Client: The target is a response regulator receiver domain-containing protein from Chitinasiproducens palmae: MDSYPNLQDVTLLIVEDDDSTRDALGAVFETAGMQPLFASDAEDGILLAESASPDAVICDIGLPGMDGYYFVQRLRDHELRNGLMPSVAIALTGAVSDVARLRSMAEGFDHFVEKPVRPEDLLGLLSHGLRKRRAG

The starting design is an 83-residue minibinder: MDILEVIYDKVKDKIKDFLEFVKDDELKEKIKEFIKPLKEQFKKGKEELEDGKLSPDGELGLLNFFRKNLRKIFKIVEKHLER

Predicted structure:
């Protein structure tokens, strides 16, 4: 696993309804030195995003009830209203299609990743996106 | 740090991804027609921000304009993929 020093102390919000997936992702990102926050649905995710203003978000599109598209729209509205730099937002899904990838980009996500994900792919995407975010 | 420029850069990157995915030249030209008005609105919004004339509601309106245009592009590409 490559070292990503720009991820140290980064606040990461993980919105995922599956406990095992949420715990596994959290463990990887804690090992990388990040500060993960957890939500099991879009509404709790929005409340956490509004209170903590995370640097990065990983969100399952297929959340029960309000989906990940609803979440990311509210995230982007919150960030703009408060003069915050846009967080790095990664969409996760077990269902893959070009349509879903393109839709995720149009709705506000920066990246779309198929589950099961490789940890190095997520770390790389986060590191790259956060480096660009800091460069302004 | 210029938040509007970061948002616009992200919008440009997303349009570039749509263009790379599409292989039909006529469809590519249709998608490219969205670039000019997006660039014009970005320049206008940036001038208003620098002049202190861009309110939080105005910034949100610009984000919604970008989002609306990205959704239009997605719908165009979606119809192409369904054929």
């Amino acid at each position: 696993m490559d070292s990503y020093p720009n991820l140290q102390d980064v606040t990461l919000l993980i919105v995922e309804d599956d406990d095992s997936t949420r715990d596994a992702l959290g463990a990887v990102f804690e090992t990388a030195g990040m500060q993960p926050l957890f939500a099991s649905d879009a509404e709790d995710g929005i409340l956490l995003a509004e209170s903590a203003s995370p640097d990065a978000v990983i969100c399952d599109i297929g959340l029960p009830g309000m989906d990940g598209y609803y979440f990311v729209q509210r995230l982007r509205d919150h960030e703009l209203r408060n003069g915050l730099m846009p967080s790095v937002a990664i969409a996760l899904t077990g269902a893959v299609s070009d349509v879903a990838r393109l839709r995720s980009m149009a709705e506000g996500f920066d990246h779309f990743v198929e589950k099961p994900v490789r940890p190095e792919d997520l770390l790389g995407l986060l590191s790259h996106g956060l480096r660009k975010r800091r460069a302004g | 740090m210029d938040i509007l420029e970061v948002i616009y850069d992200k919008v440009k990157d997303k349009i570039k991804d749509f263009l790379e995915f599409v292989k039909d030249d006529e469809l590519k030209e249709k998608i490219k027609e969205f670039i000019k008005p997006l660039k014009e609105q970005f320049k206008k919004g940036k001038e208003e921000l620098e002049d202190g004339k861009l309110s939080p509601d105005g910034e949100l309106g610009l984000l919604n304009f970008f989002r609306k245009n990205l959704r239009k592009i997605f719908k165009i590409v979606e119809k192409h993929l369904e054929r």

Where does it sit?

Consultant: Its first and third helices cover a site that includes target L80, M85 and P86 and the helix bearing L102, M105 and A106, along with acidic D77, E107 and D110. All structures and outcomes here are computed predictions, untested by experiment. Each design is built on and compared with the template, meaning the best design so far.

Client: What does I3V/K14A/F18S/L63Y do?

Consultant: Binder I3 rests on target G83, L84 and M85, F18 on target L102, and L63 on target L80. Binder K14 hydrogen-bonds to the target backbone at M105 and F109. The design ranks far lower and has no reliable placement. Lost hydrogen bonds and nonpolar surface may both matter, but no single replacement can be blamed.

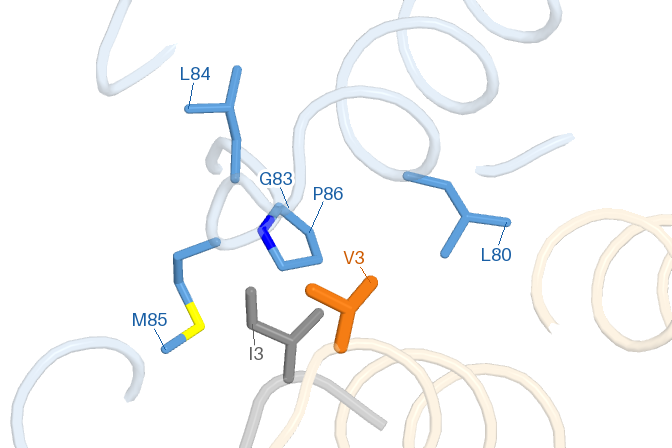
I3V, with the old side chain gray, the new one orange, and target residues including G83, L84 and M85 blue. Here and below, any dashes link polar atoms that lie close in one sampled model; the text counts only contacts that most of the models share.

Client: And R71M/F74M?

Consultant: Binder R71 forms a salt bridge with target E107, while F74 lies against target V99, L102, R103 and A106. This pair ranks far lower, with its docking uncertain. Methionine supplies neither a charge nor a flat ring, and either loss could be responsible.

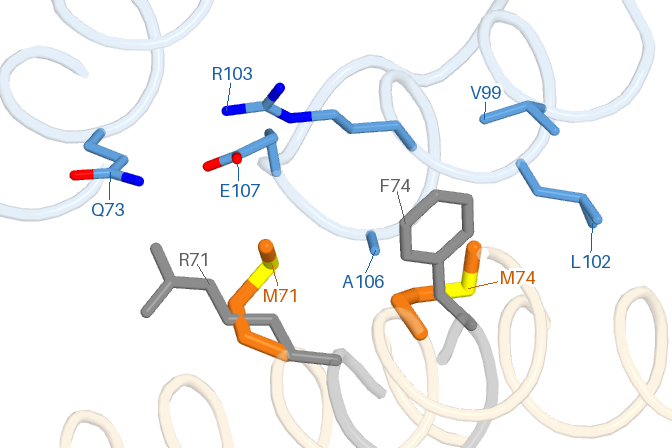
R71M/F74M near target V99, L102, R103, A106 and E107.

Client: How about V6Y/F18I/R71L/F74D?

Consultant: Binder V6 touches target M85, P86 and G136, both phenylalanines meet target L102, and R71 pairs with target E107. The result ranks much lower, and its contacts are unresolved. Putting aspartate against a largely nonpolar patch is one plausible cost among several.

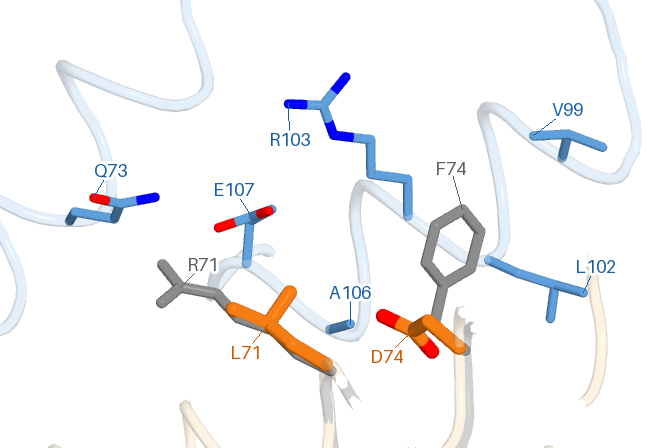
R71L/F74D laid onto the earlier design's pose, near target L102, A106 and E107.

Client: What about L70Y alone?

Consultant: Binder L70 sits against target A106. With tyrosine, the design ranks far lower and lacks a dependable pose. Alanine lets a neighboring helix approach closely, so there may be no room for a large ring with a polar tip.

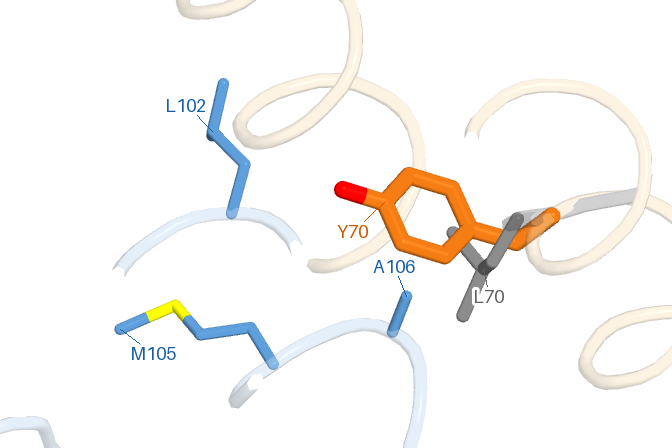
L70Y beside target L102, M105 and A106.

Client: And V6A/L70Q?

Consultant: Binder V6 covers target M85 and P86, and L70 covers target A106. This ranks far lower too, with no clear binding arrangement. Shrinking one nonpolar side chain and making the other polar probably undermines packing, though their effects cannot be separated.

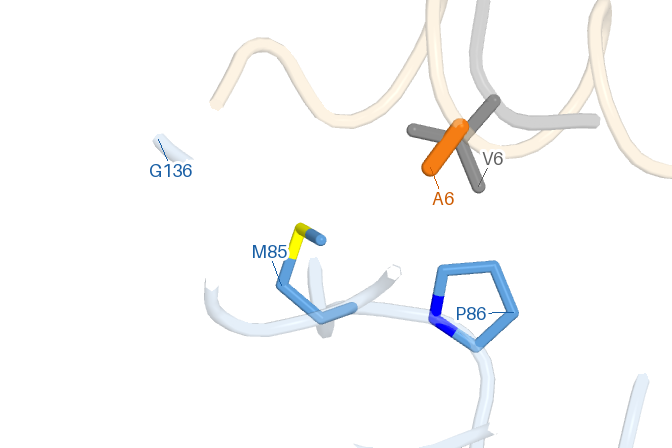
V6A beside target M85, P86 and G136.

Client: What happens with L63W/R71V?

Consultant: Binder L63 leans on target L80, and R71 offsets the charge of target E107. The design ranks far below the template and cannot be placed reliably. Tryptophan might crowd the site, while valine cannot form a salt bridge and suits helices poorly.

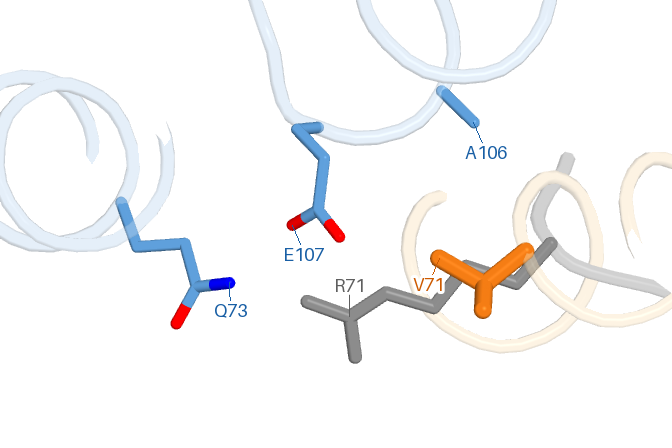
R71V near target Q73, A106 and E107.

Client: How does M1K/E5Q/V6G/R71L fare?

Consultant: Binder M1 and E5 have no lasting target contact, whereas V6 meets the target's M85 loop and R71 its E107. It ranks much lower, leaving the pose in doubt. Glycine removes a side chain and can loosen a helix, and the missing charge at 71 may also count.

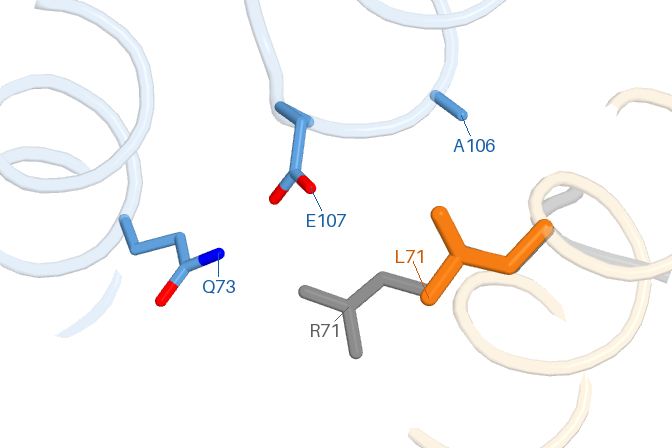
R71L near target Q73, A106 and E107.

Client: And F18E/E59L?

Consultant: Binder F18 lies on target L102, while binder E59 has no regular partner across the interface. The pair ranks far lower, without a trustworthy pose. Burying glutamate against leucine is the likelier problem, although it is not isolated.

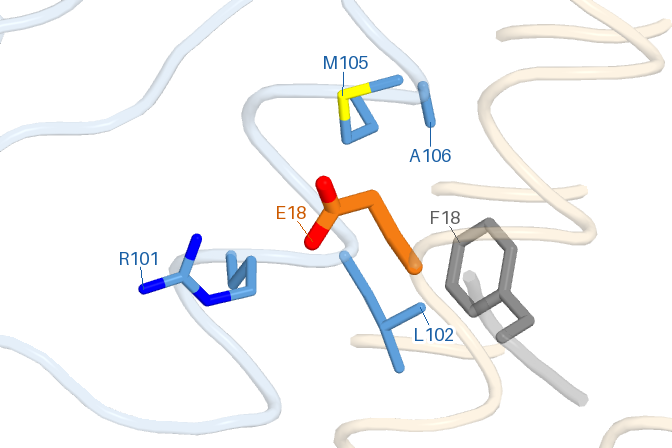
F18E near target R101, L102, M105 and A106.

Client: What does K14S do by itself?

Consultant: Binder K14 lies along target M105 and hydrogen-bonds to the backbone there and at target F109. Serine ranks far lower, and no convincing complex emerges. It is probably too short to reach the backbone oxygens that lysine does.

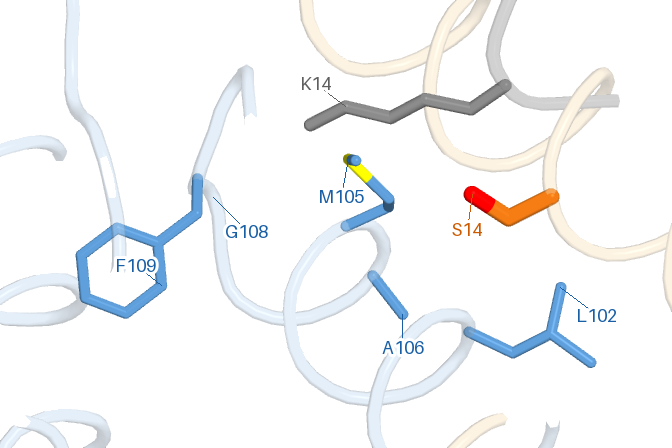
K14S near target M105, G108 and F109.

Client: And F18L?

Consultant: The ring of binder F18 contacts target L102. Leucine ranks lower, with its placement unsettled. Being nonpolar is apparently not enough here, so shape or reach may matter too.

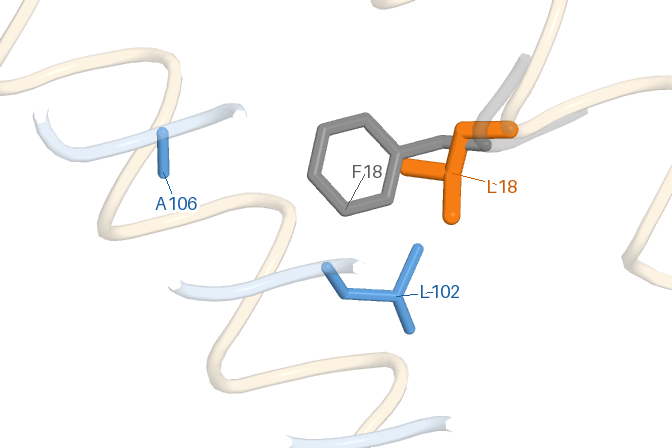
F18L beside target L102 and A106.

Client: What about G61A/R71K?

Consultant: Binder G61 makes no consistent target contact, and R71 bridges to target E107. This design ranks higher and becomes the template. K71 keeps the salt bridge, and A61 stays off the interface. The contacts do not explain the gain; alanine may steady the third helix, but either replacement could contribute.

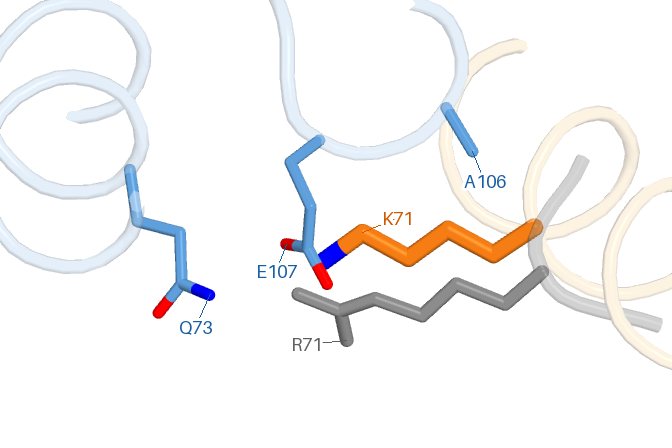
R71K near target Q73, A106 and E107.

Client: How does K10R do on that template?

Consultant: Binder K10 forms a salt bridge with target D110, close to the like charge of target R76. Arginine ranks far higher and is carried forward. Still near R76, it keeps the bridge, packs against target P86 and D110, and hydrogen-bonds to the target backbone at P86 and S87. Its broad guanidinium group probably lets it serve the acid and the loop together. Binder M1 also gains packing and a backbone hydrogen bond with target A135, and I3 reaches target P86.

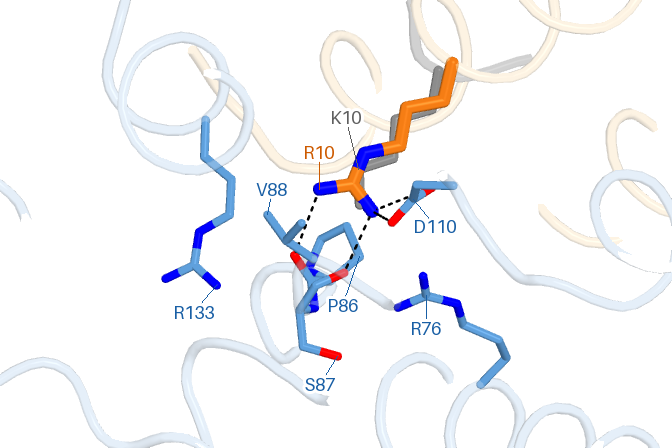
K10R among target R76, P86, S87 and D110.

Client: And M1K/I3V/F18M/V77I?

Consultant: In this template, binder M1 touches target A135 and G136, and I3 spans target G83 through P86. Binder F18 meets target L102, M105 and A106, while V77 grazes that leucine. The combination ranks higher, making it the new template.

K1 still touches target A135 but loses the hydrogen bond, and V3 retains only target M85. M18 keeps the ring's partners, and I77 remains marginal. Binder F21 picks up target R101, and F74 regains target V99. Flexible methionine may let its neighbors settle, but the credit belongs to the whole set.

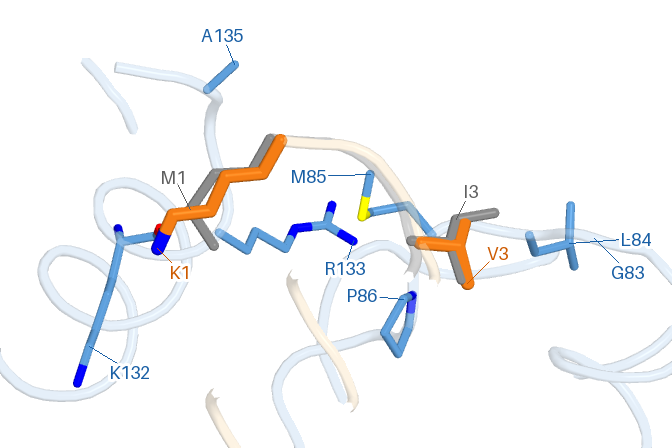
M1K/I3V near target M85, P86 and A135.

Client: What comes of D2S/K14S/E20K/E82A?

Consultant: Binder D2 brushes target M85, while E20 and E82 have no stable target partners. Binder K14 now bridges to target D110 besides holding the backbone at M105 and F109. The design ranks lower. S2 still only brushes the target, S14 scarcely reaches target M105, and binder R10 loses its hydrogen bond and packing with target P86. Losing the lysine seems the likeliest cause.

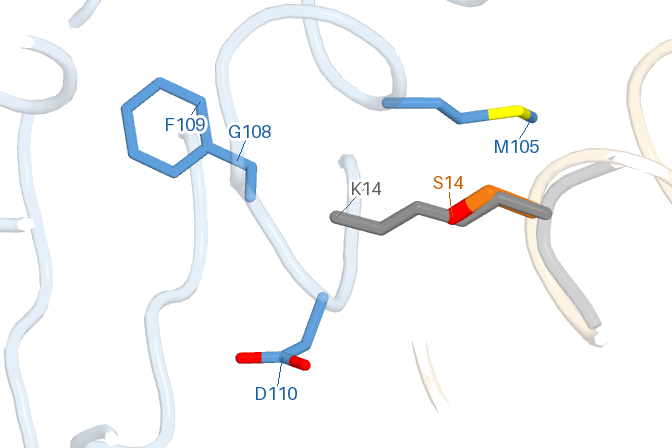
K14S near target M105, F109 and D110.

Client: And K14S alone on this template?

Consultant: Binder K14 starts with the same hydrogen bonds, packing and salt bridge. The single replacement ranks far lower. Serine just skims target M105, and binder M18 loses that residue, although K1 gains target G136. This supports a need for lysine's reach and charge. The contacts do not clearly explain why the accompanying replacements soften the drop in the previous design.

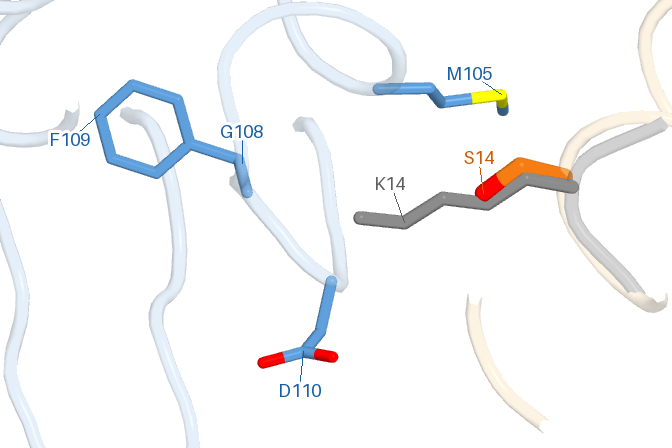
K14S beside target M105, G108, F109 and D110.

Client: What about F74Y?

Consultant: Binder F74 covers target V99, L102, R103 and A106. Tyrosine ranks about level, so the template stays. It keeps those partners except V99, suggesting that the ring does the work and the hydroxyl adds little.

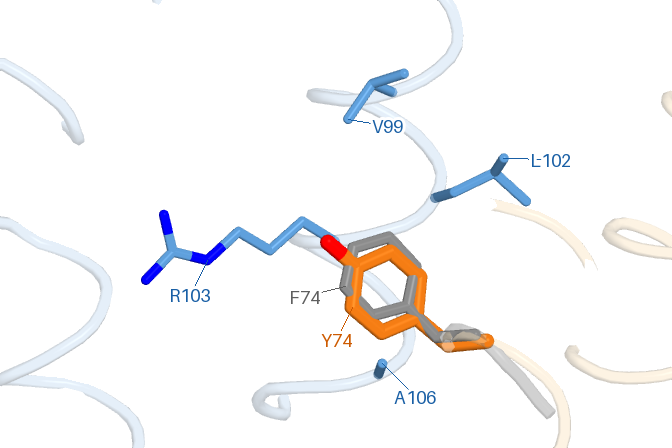
F74Y against target V99, L102, R103 and A106.

Client: And D25E/R83Q?

Consultant: Neither binder D25, in the second helix, nor the terminal R83 consistently touches the target. The ranking is essentially unchanged, and neither replacement is kept. The new residues also stay off the interface, which probably explains it.

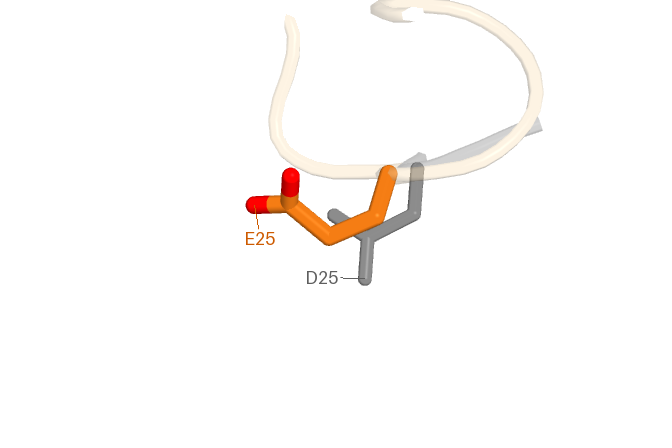
D25E, with no target residue near enough to draw.

Client: How does K1E/L60Q/R67H/L70I fare?

Consultant: Binder K1 touches target A135, L60 and R67 rest on target L80, and L70 meets target A106. R67 also pairs with target D77. This ranks far lower. E1 only grazes target M85 and G136, H67 has no lasting contact, and binder K14 loses its bridge to target D110. Q60 keeps target L80 and adds a hydrogen bond to its backbone, while I70 keeps target A106. The lost salt bridges may outweigh that new bond, though no replacement is isolated.

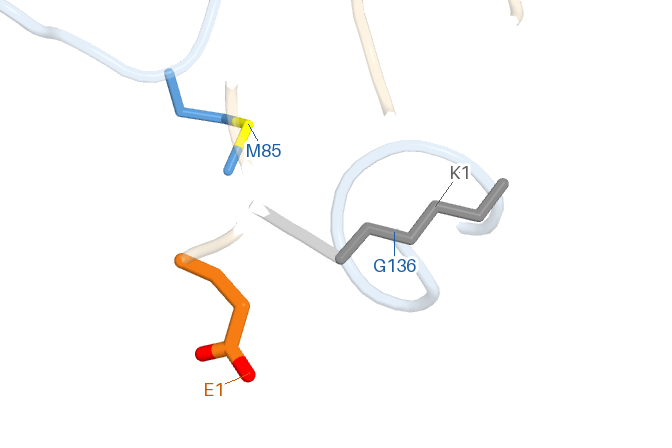
K1E near target M85 and G136, with the old binder laid onto the new pose.

Client: Which design is best overall?

Consultant: The one carrying M1K/I3V/K10R/F18M/G61A/R71K/V77I, which ranks far higher than the start and has a confidently predicted interface: KDVLEVIYDRVKDKIKDMLEFVKDDELKEKIKEFIKPLKEQFKKGKEELEDGKLSPDGELALLNFFRKNLKKIFKIIEKHLER

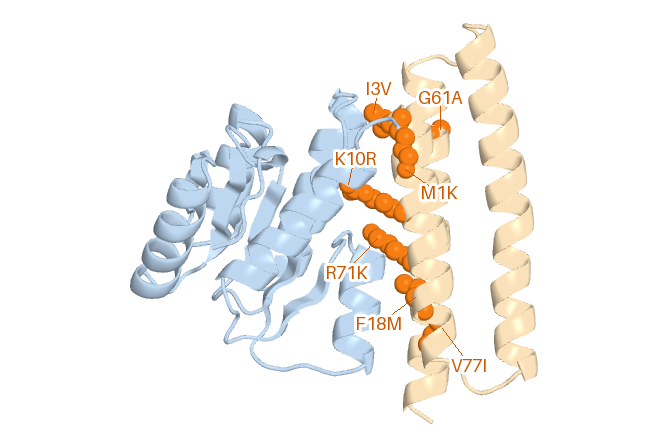
The final complex, with the target pale blue, the binder pale orange, and side chains that differ from the start as orange spheres.

Client: So what does this target want from a binder?

Consultant: The predictions favor long, positive side chains that reach both target D110 and nearby backbone: arginine at binder position 10 and lysine at 14, each supported by single replacements. They also favor nonpolar cover for the target's L102 to A106 stretch, using methionine or phenylalanine at binder 18, leucine at 70 and an aromatic ring at 74.

The best design pairs binder R67 and K71 with target D77 and E107. Every design lacking either charge ranks far lower, though always alongside other replacements. It also keeps binder V3, V6 and I7 on the target's M85 and P86 loop, and binder L60 and L63 on target L80.

The predictions argue against serine at binder 14, leucine at 18 and tyrosine at 70. Less certainly, they disfavor acids at 18 or 74, smaller residues at 6 and bulky rings at 63.